Engineer: An aspartate on a strand of bacterial ferredoxin, our target, faces a cluster of basic side chains on an 89-residue minibinder.

The target is: MTMKIKVDFDLCESNGLCEAMAPEVFELDDDDFLQLNAEETTDENMDNVKRAVAACPRAAITLVEE

The starting binder is: SPLLELLRRFAVRFLFEFVRNGVLSPEEARRLVERVAKEFGLEPAAEVFAKHLRRLMERHDPDEVGRVFLRKFFGFSPREVEEVLRELQ

In silico complex, binder last:
């Protein structure tokens, strides 16, 4: 089961809670810009990615089935 | 969301301890983050919180670090942060 990970960069304020929940997928670089190390969920990262979605103060992260 | 609320309560508890302990070294601050994170069941996230806290300590005056931590990472407004600090007095 895989889903695409989408970030609305107009909503994202680079809070970093997504990195805290799913550091294997989300990382703030040295300039505090959000970088994604994966474009889709895996069985291994799904729980952490769901936590990142729930933790985002701006609700900028969505999972899309395609 | 319940998770964001838990994370915000962690942040308030951390700020209370951070202010109460005065100026901390980076290592002391890291240990504090780890201790409070364990209290809230957030141990897996502690390393990331500690990393960002250290970066803030390098960029900001000691009396601003806690305020920036709550505003930047946990989405508190400036007013919400001041309300939290007022209750610590």
């Amino acid at each position: 089961m895989t889903m695409k990970i989408k970030v609305d960069f107009d909503l994202c304020e680079s809070n970093g809670l997504c990195e805290a929940m799913a550091p294997e997928v989300f990382e703030l670089d040295d300039d505090d810009f959000l970088q994604l190390n994966a474009e889709e969920t895996t069985d291994e990262n799904m729980d952490n990615v769901k936590r990142a979605v729930a933790a985002c103060p701006r609700a900028a992260i969505t999972l899309v089935e395609e | 969301s319940p998770l964001l609320e838990l994370l915000r309560r962690f942040a308030v508890r951390f700020l209370f301890e951070f202010v109460r302990n005065g100026v901390l070294s980076p290592e002391e601050a890291r240990r504090l983050v780890e201790r409070v994170a364990k209290e809230f069941g957030l141990e897996p996230a502690a390393e990331v919180f500690a990393k960002h806290l250290r970066r803030l300590m390098e960029r900001h005056d000691p009396d601003e670090v806690g305020r920036v931590f709550l505003r930047k990472f946990f989405g508190f407004s400036p007013r919400e942060v001041e309300e939290v600090l007022r209750e610590l007095q």

Analyst: That is target D32, paired with binder R55, R59 and K72. Elsewhere, nonpolar binder side chains cover target L17, A20, A54, A55 and P57. All structures and outcomes here are computed, not measured, and real binding may differ.

Engineer: Would swapping binder A to E at position 45 and F to Y at position 74 leave binding unaffected?

Analyst: No, predicted binding drops sharply. A45 rests on target A20 and F74 on target L17, but the variant has no reliable pose. Adding a charge and a hydroxyl probably suits this nonpolar patch poorly.

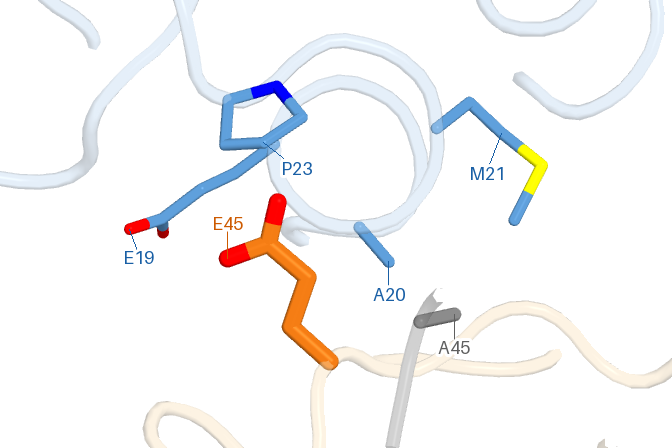
A to E at position 45, overlaid on the earlier pose, with the old side chain gray, the new orange, and target E19, A20, M21 and P23 blue. Throughout, dashed lines are the polar contacts of just the one model drawn; only those that persist from model to model count as bonds in the text.

Engineer: True or false: L to M at position 7, R to E at position 55 and F to Y at position 73 favor binding.

Analyst: False; they strongly disfavor predicted binding. Beforehand, L7 touches target A55, R55 holds target D30 and D32, and F73 covers target N15 and G16. The variant cannot be placed confidently. Glutamate repelling those aspartates is plausible, though no swap is isolated.

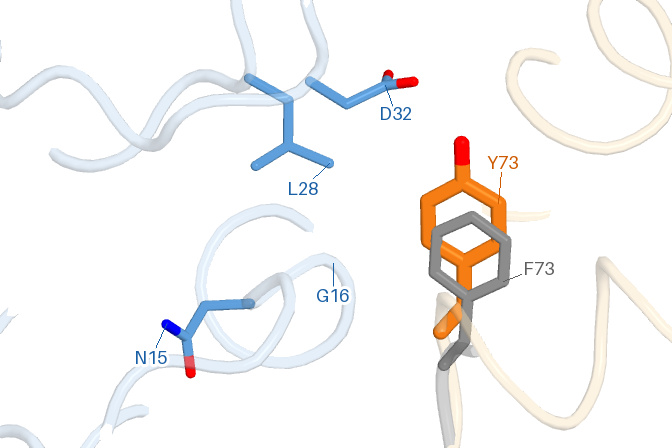
F to Y at position 73, with target N15, G16, L28 and D32.

Engineer: What is the effect of L to M at position 4?

Analyst: Unfavorable: modelled binding suffers. Methionine keeps leucine's contact with target P57 and also reaches target L17 and A55. However, binder L3 loses target A54, and binder K72 loses a hydrogen bond to target S14, so the longer chain may disturb the fit.

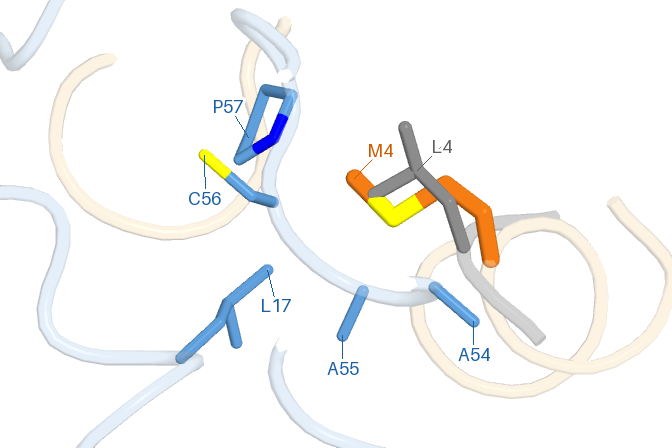
L to M at position 4, with target L17, A55 and P57.

Engineer: Would V to N at position 48 leave binding unaffected?

Analyst: No, expected binding falls steeply. V48, on the third helix, lies against target E19 and A20, while asparagine yields no dependable pose. Burying a polar amide there is probably costly.

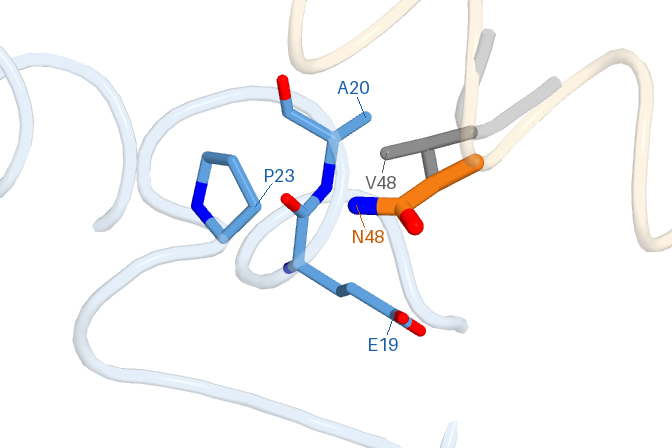
V to N at position 48, overlaid on the earlier pose, with target E19, A20 and P23.

Engineer: True or false: H to R at position 52 and E to R at position 87 favor binding.

Analyst: True, predicted binding improves, and this becomes the working design. Position 52 stays against target L28 but trades a hydrogen bond to target E19 for a salt bridge to target D32. R87 has no lasting contact, but both swaps add positive charge that may suit this acidic site.

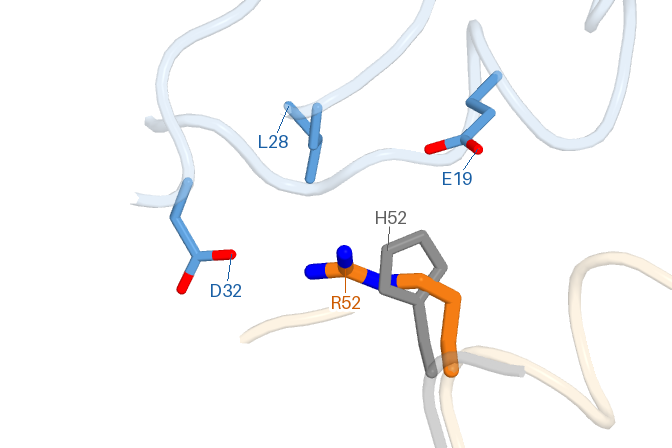
H to R at position 52, with target E19, L28 and D32.

Engineer: What is the effect of S to Y at position 1, K to Y at position 72 and F to W at position 73?

Analyst: Very unfavorable in the predictions. In the working design, S1 hydrogen-bonds to target A54, K72 engages target N15 and D32, and F73 grazes target N15 and L17. The variant's placement is uncertain, perhaps because of the added bulk or lost charge.

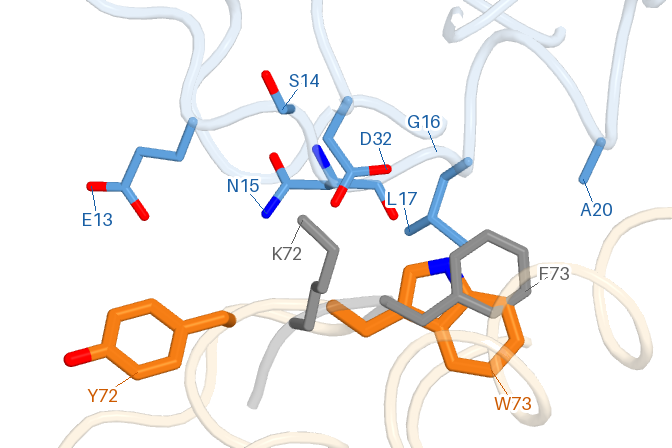
F to W at position 73 and K to Y at position 72, with target N15, L17 and D32.

Engineer: Would F to M at position 73 leave binding unaffected?

Analyst: No, predicted binding rises greatly, and the working design takes this swap. Like phenylalanine, methionine only brushes target N15 and L17, but binder R55 and R59 gain hydrogen bonds to the backbones of target D29 and D30, respectively. A flexible chain on the fourth helix may let the third settle better.

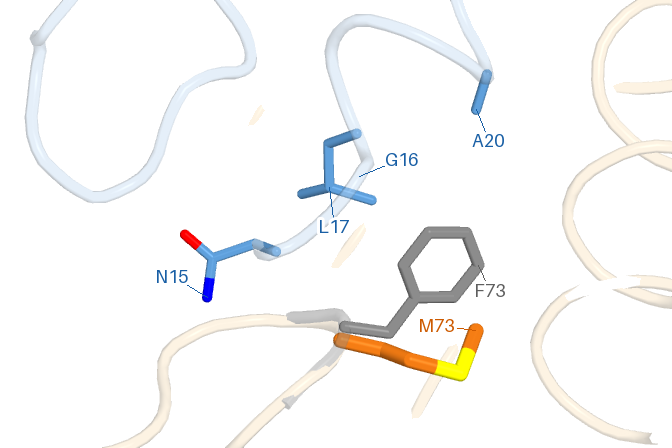
F to M at position 73, with target N15, G16, L17 and A20.

Engineer: True or false: L to W at position 4 favors binding.

Analyst: False; predicted binding is far weaker. Tryptophan rests on target P57 as leucine does, and binder L3 gains a contact with target M21, so the contacts do not account for the loss. Both methionine and tryptophan fare worse here, suggesting that leucine's shape matters.

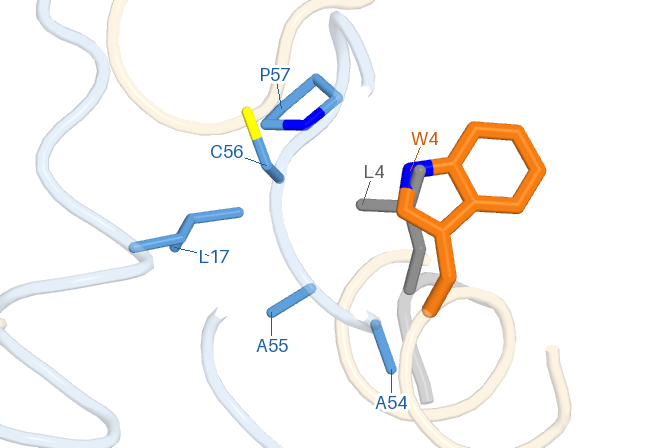
L to W at position 4, with target L17, A54, A55, C56 and P57.

Engineer: What is the effect of R to K at position 52 and R to E at position 55?

Analyst: Unfavorable: computed binding is much weaker. Lysine keeps the bridge to target D32 but leaves target L28. E55 loses arginine's links to target D29 and D32, and binder R59 and K72 lose hydrogen bonds. Charge reversal is again a suspect.

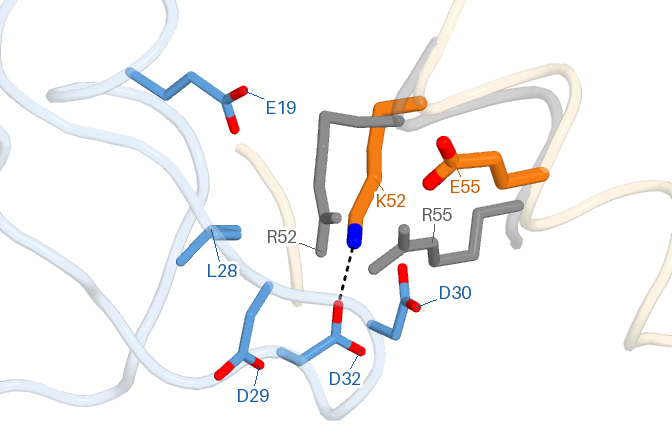
R to K at position 52 and R to E at position 55, with target L28, D29, D30 and D32.

Engineer: Would F to V at position 49 and R to V at position 52 leave binding unaffected?

Analyst: No, predicted binding suffers badly. F49 reaches target A20, and R52 reaches target L28 and D32. Neither valine holds a contact, probably because both are too short.

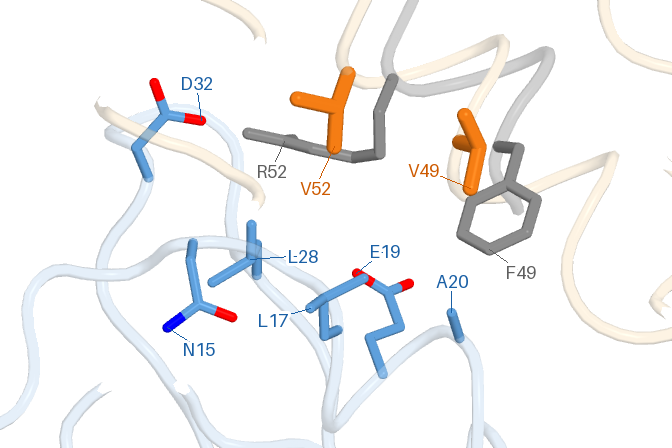
R to V at position 52 and F to V at position 49, with target A20, L28 and D32.

Engineer: True or false: S to P at position 1 and R to E at position 8 favor binding.

Analyst: False; modelled binding drops heavily. Proline, which has no hydroxyl, loses serine's hydrogen bond to target A54, and E8 loses arginine's faint touch on target P57. Binder L3 also leaves target A54, suggesting that the first helix sits less well.

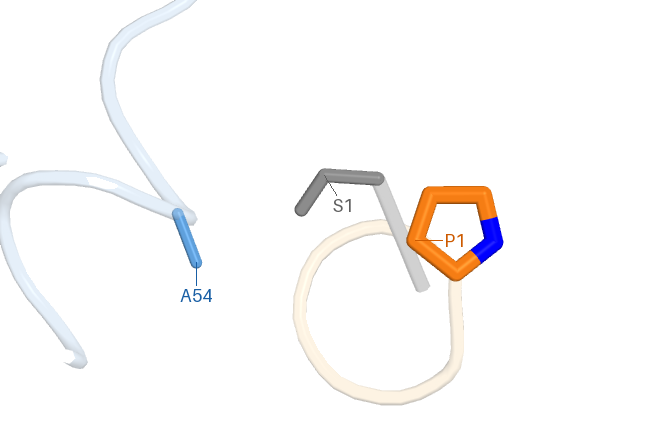
S to P at position 1, with target A54.

Engineer: What is the effect of R to E at position 8, A to L at position 45 and F to H at position 74?

Analyst: Unfavorable: expected binding is far weaker, with no trustworthy pose. Leucine may crowd target A20 where alanine fits, and histidine may cover target L17 less well than phenylalanine. The charge reversal near target P57 could also contribute.

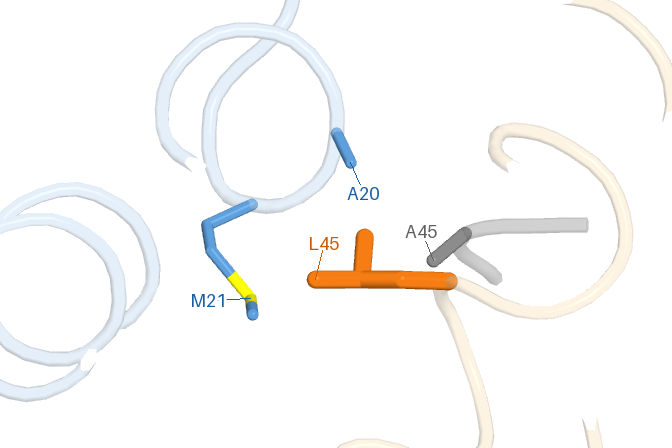
A to L at position 45, with target A20 and M21.

Engineer: Would E to A at position 5, F to E at position 16 and M to F at position 57 leave binding unaffected?

Analyst: No, predicted binding improves, and all three join the working design. None of these positions holds a target contact before or after. Binder M73 now rests on target G16 and L17, but it also does so in some variants predicted to be weaker, so the contacts leave the gain unexplained.

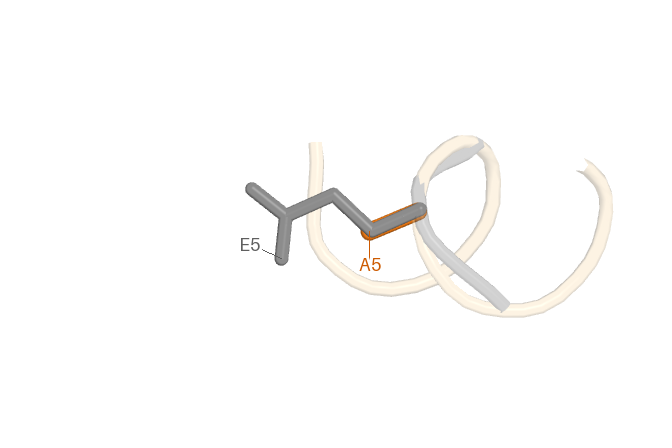
E to A at position 5, with no target residue close enough to draw.

Engineer: True or false: L to I at position 3 and L to F at position 7 favor binding.

Analyst: False; computed binding falls sharply. Position 3 keeps target R51 and A55 but loses A54, while position 7 adds target L17 to M21 and A55. Binder F49 leaves target A20, so the new shapes may shift the fit despite remaining nonpolar.

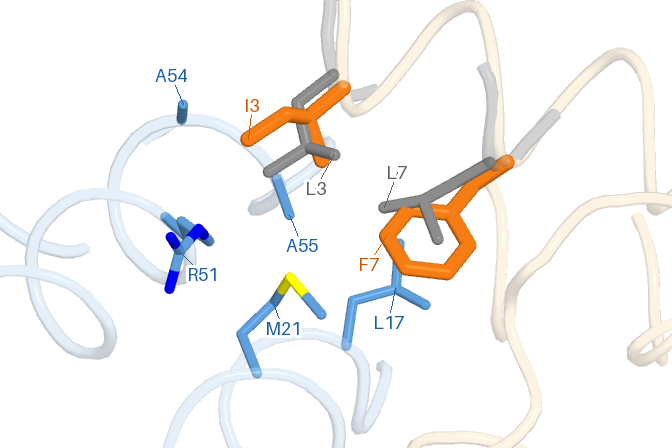
L to I at position 3 and L to F at position 7, with target L17, M21, R51, A54 and A55.

Engineer: What is the effect of L to Y at position 6, V to A at position 12 and E to A at position 43?

Analyst: Unfavorable: modelled binding suffers greatly. Neither the old nor the new residues steadily touch the target. Yet binder L7 loses target A55 and binder K72 loses its bond to target N15, suggesting an indirect effect.

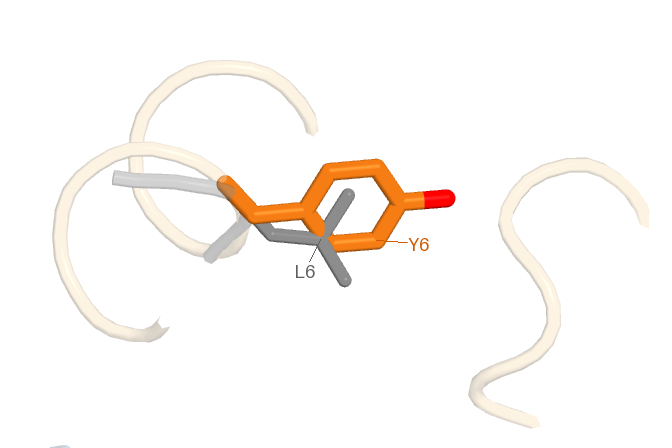
L to Y at position 6, with no target residue close enough to draw.

Engineer: Would P to R at position 78 leave binding unaffected?

Analyst: Yes, predicted binding is about the same. Neither residue engages the target from the fifth helix, and the working design keeps proline.

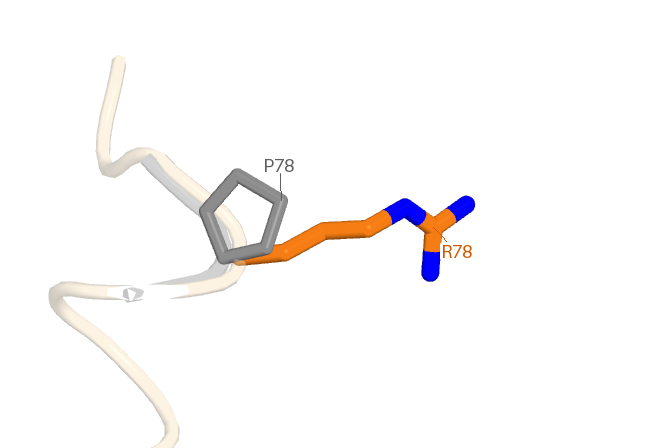
P to R at position 78, with no target residue close enough to draw.

Engineer: True or false: V to A at position 12, K to R at position 38 and L to A at position 88 favor binding.

Analyst: False; expected binding drops greatly. These positions have no stable target contacts to explain it. Trimming valine and leucine might loosen the binder's own packing.

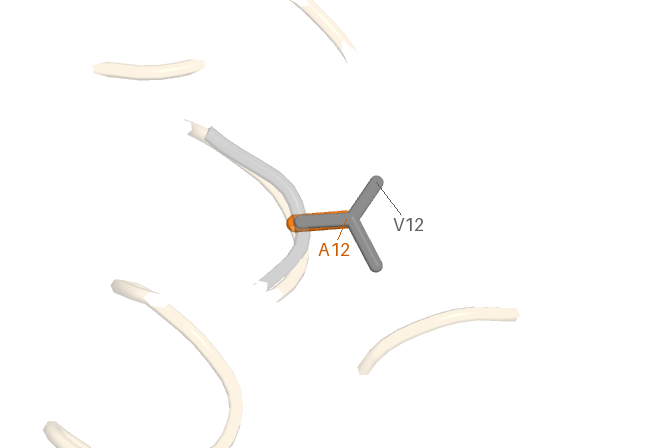
V to A at position 12, with no target residue close enough to draw.

Engineer: What is the effect of D to P at position 61?

Analyst: Neutral: modelled binding is essentially unchanged. This loop position has no lasting target contact either way, and aspartate stays.

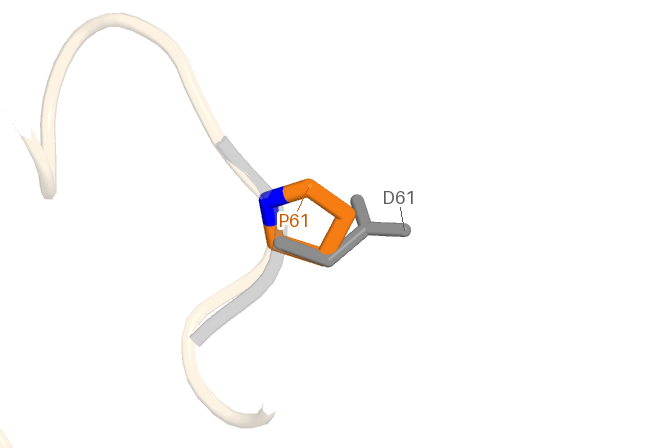
D to P at position 61, with no target residue close enough to draw.

Engineer: Which design comes out best?

Analyst: The one carrying A5, E16, R52, F57, M73 and R87, which has a confident modelled interface and is predicted to bind far better than the start.

Its sequence is: SPLLALLRRFAVRFLEEFVRNGVLSPEEARRLVERVAKEFGLEPAAEVFAKRLRRLFERHDPDEVGRVFLRKMFGFSPREVEEVLRRLQ

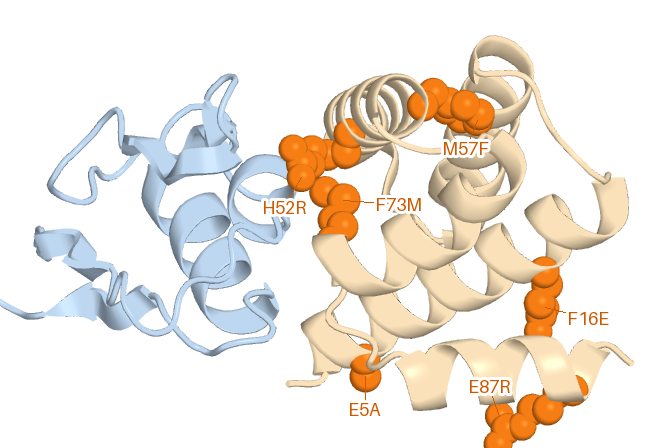
The final complex, with the target pale blue, the binder pale orange and the changed side chains as orange spheres.

Engineer: What does this target want from a binder?

Analyst: The predictions favor arginines at binder positions 52, 55 and 59 around target D32, with binder K51 pairing with target E19. They favor nonpolar cover for target A20 from binder A45, V48 and F49, and for target L17 from binder F74 and a flexible M73. Leucines at binder positions 3, 4 and 7 suit the target's A54 to P57 stretch, while binder S1 and K72 add hydrogen bonds.

They disfavor asparagine at 48 and methionine or tryptophan at 4. Less certainly, since those swaps come in groups, they argue against acids at 45 or 55, valines at 49 and 52, and trimming nonpolar residues away from the interface.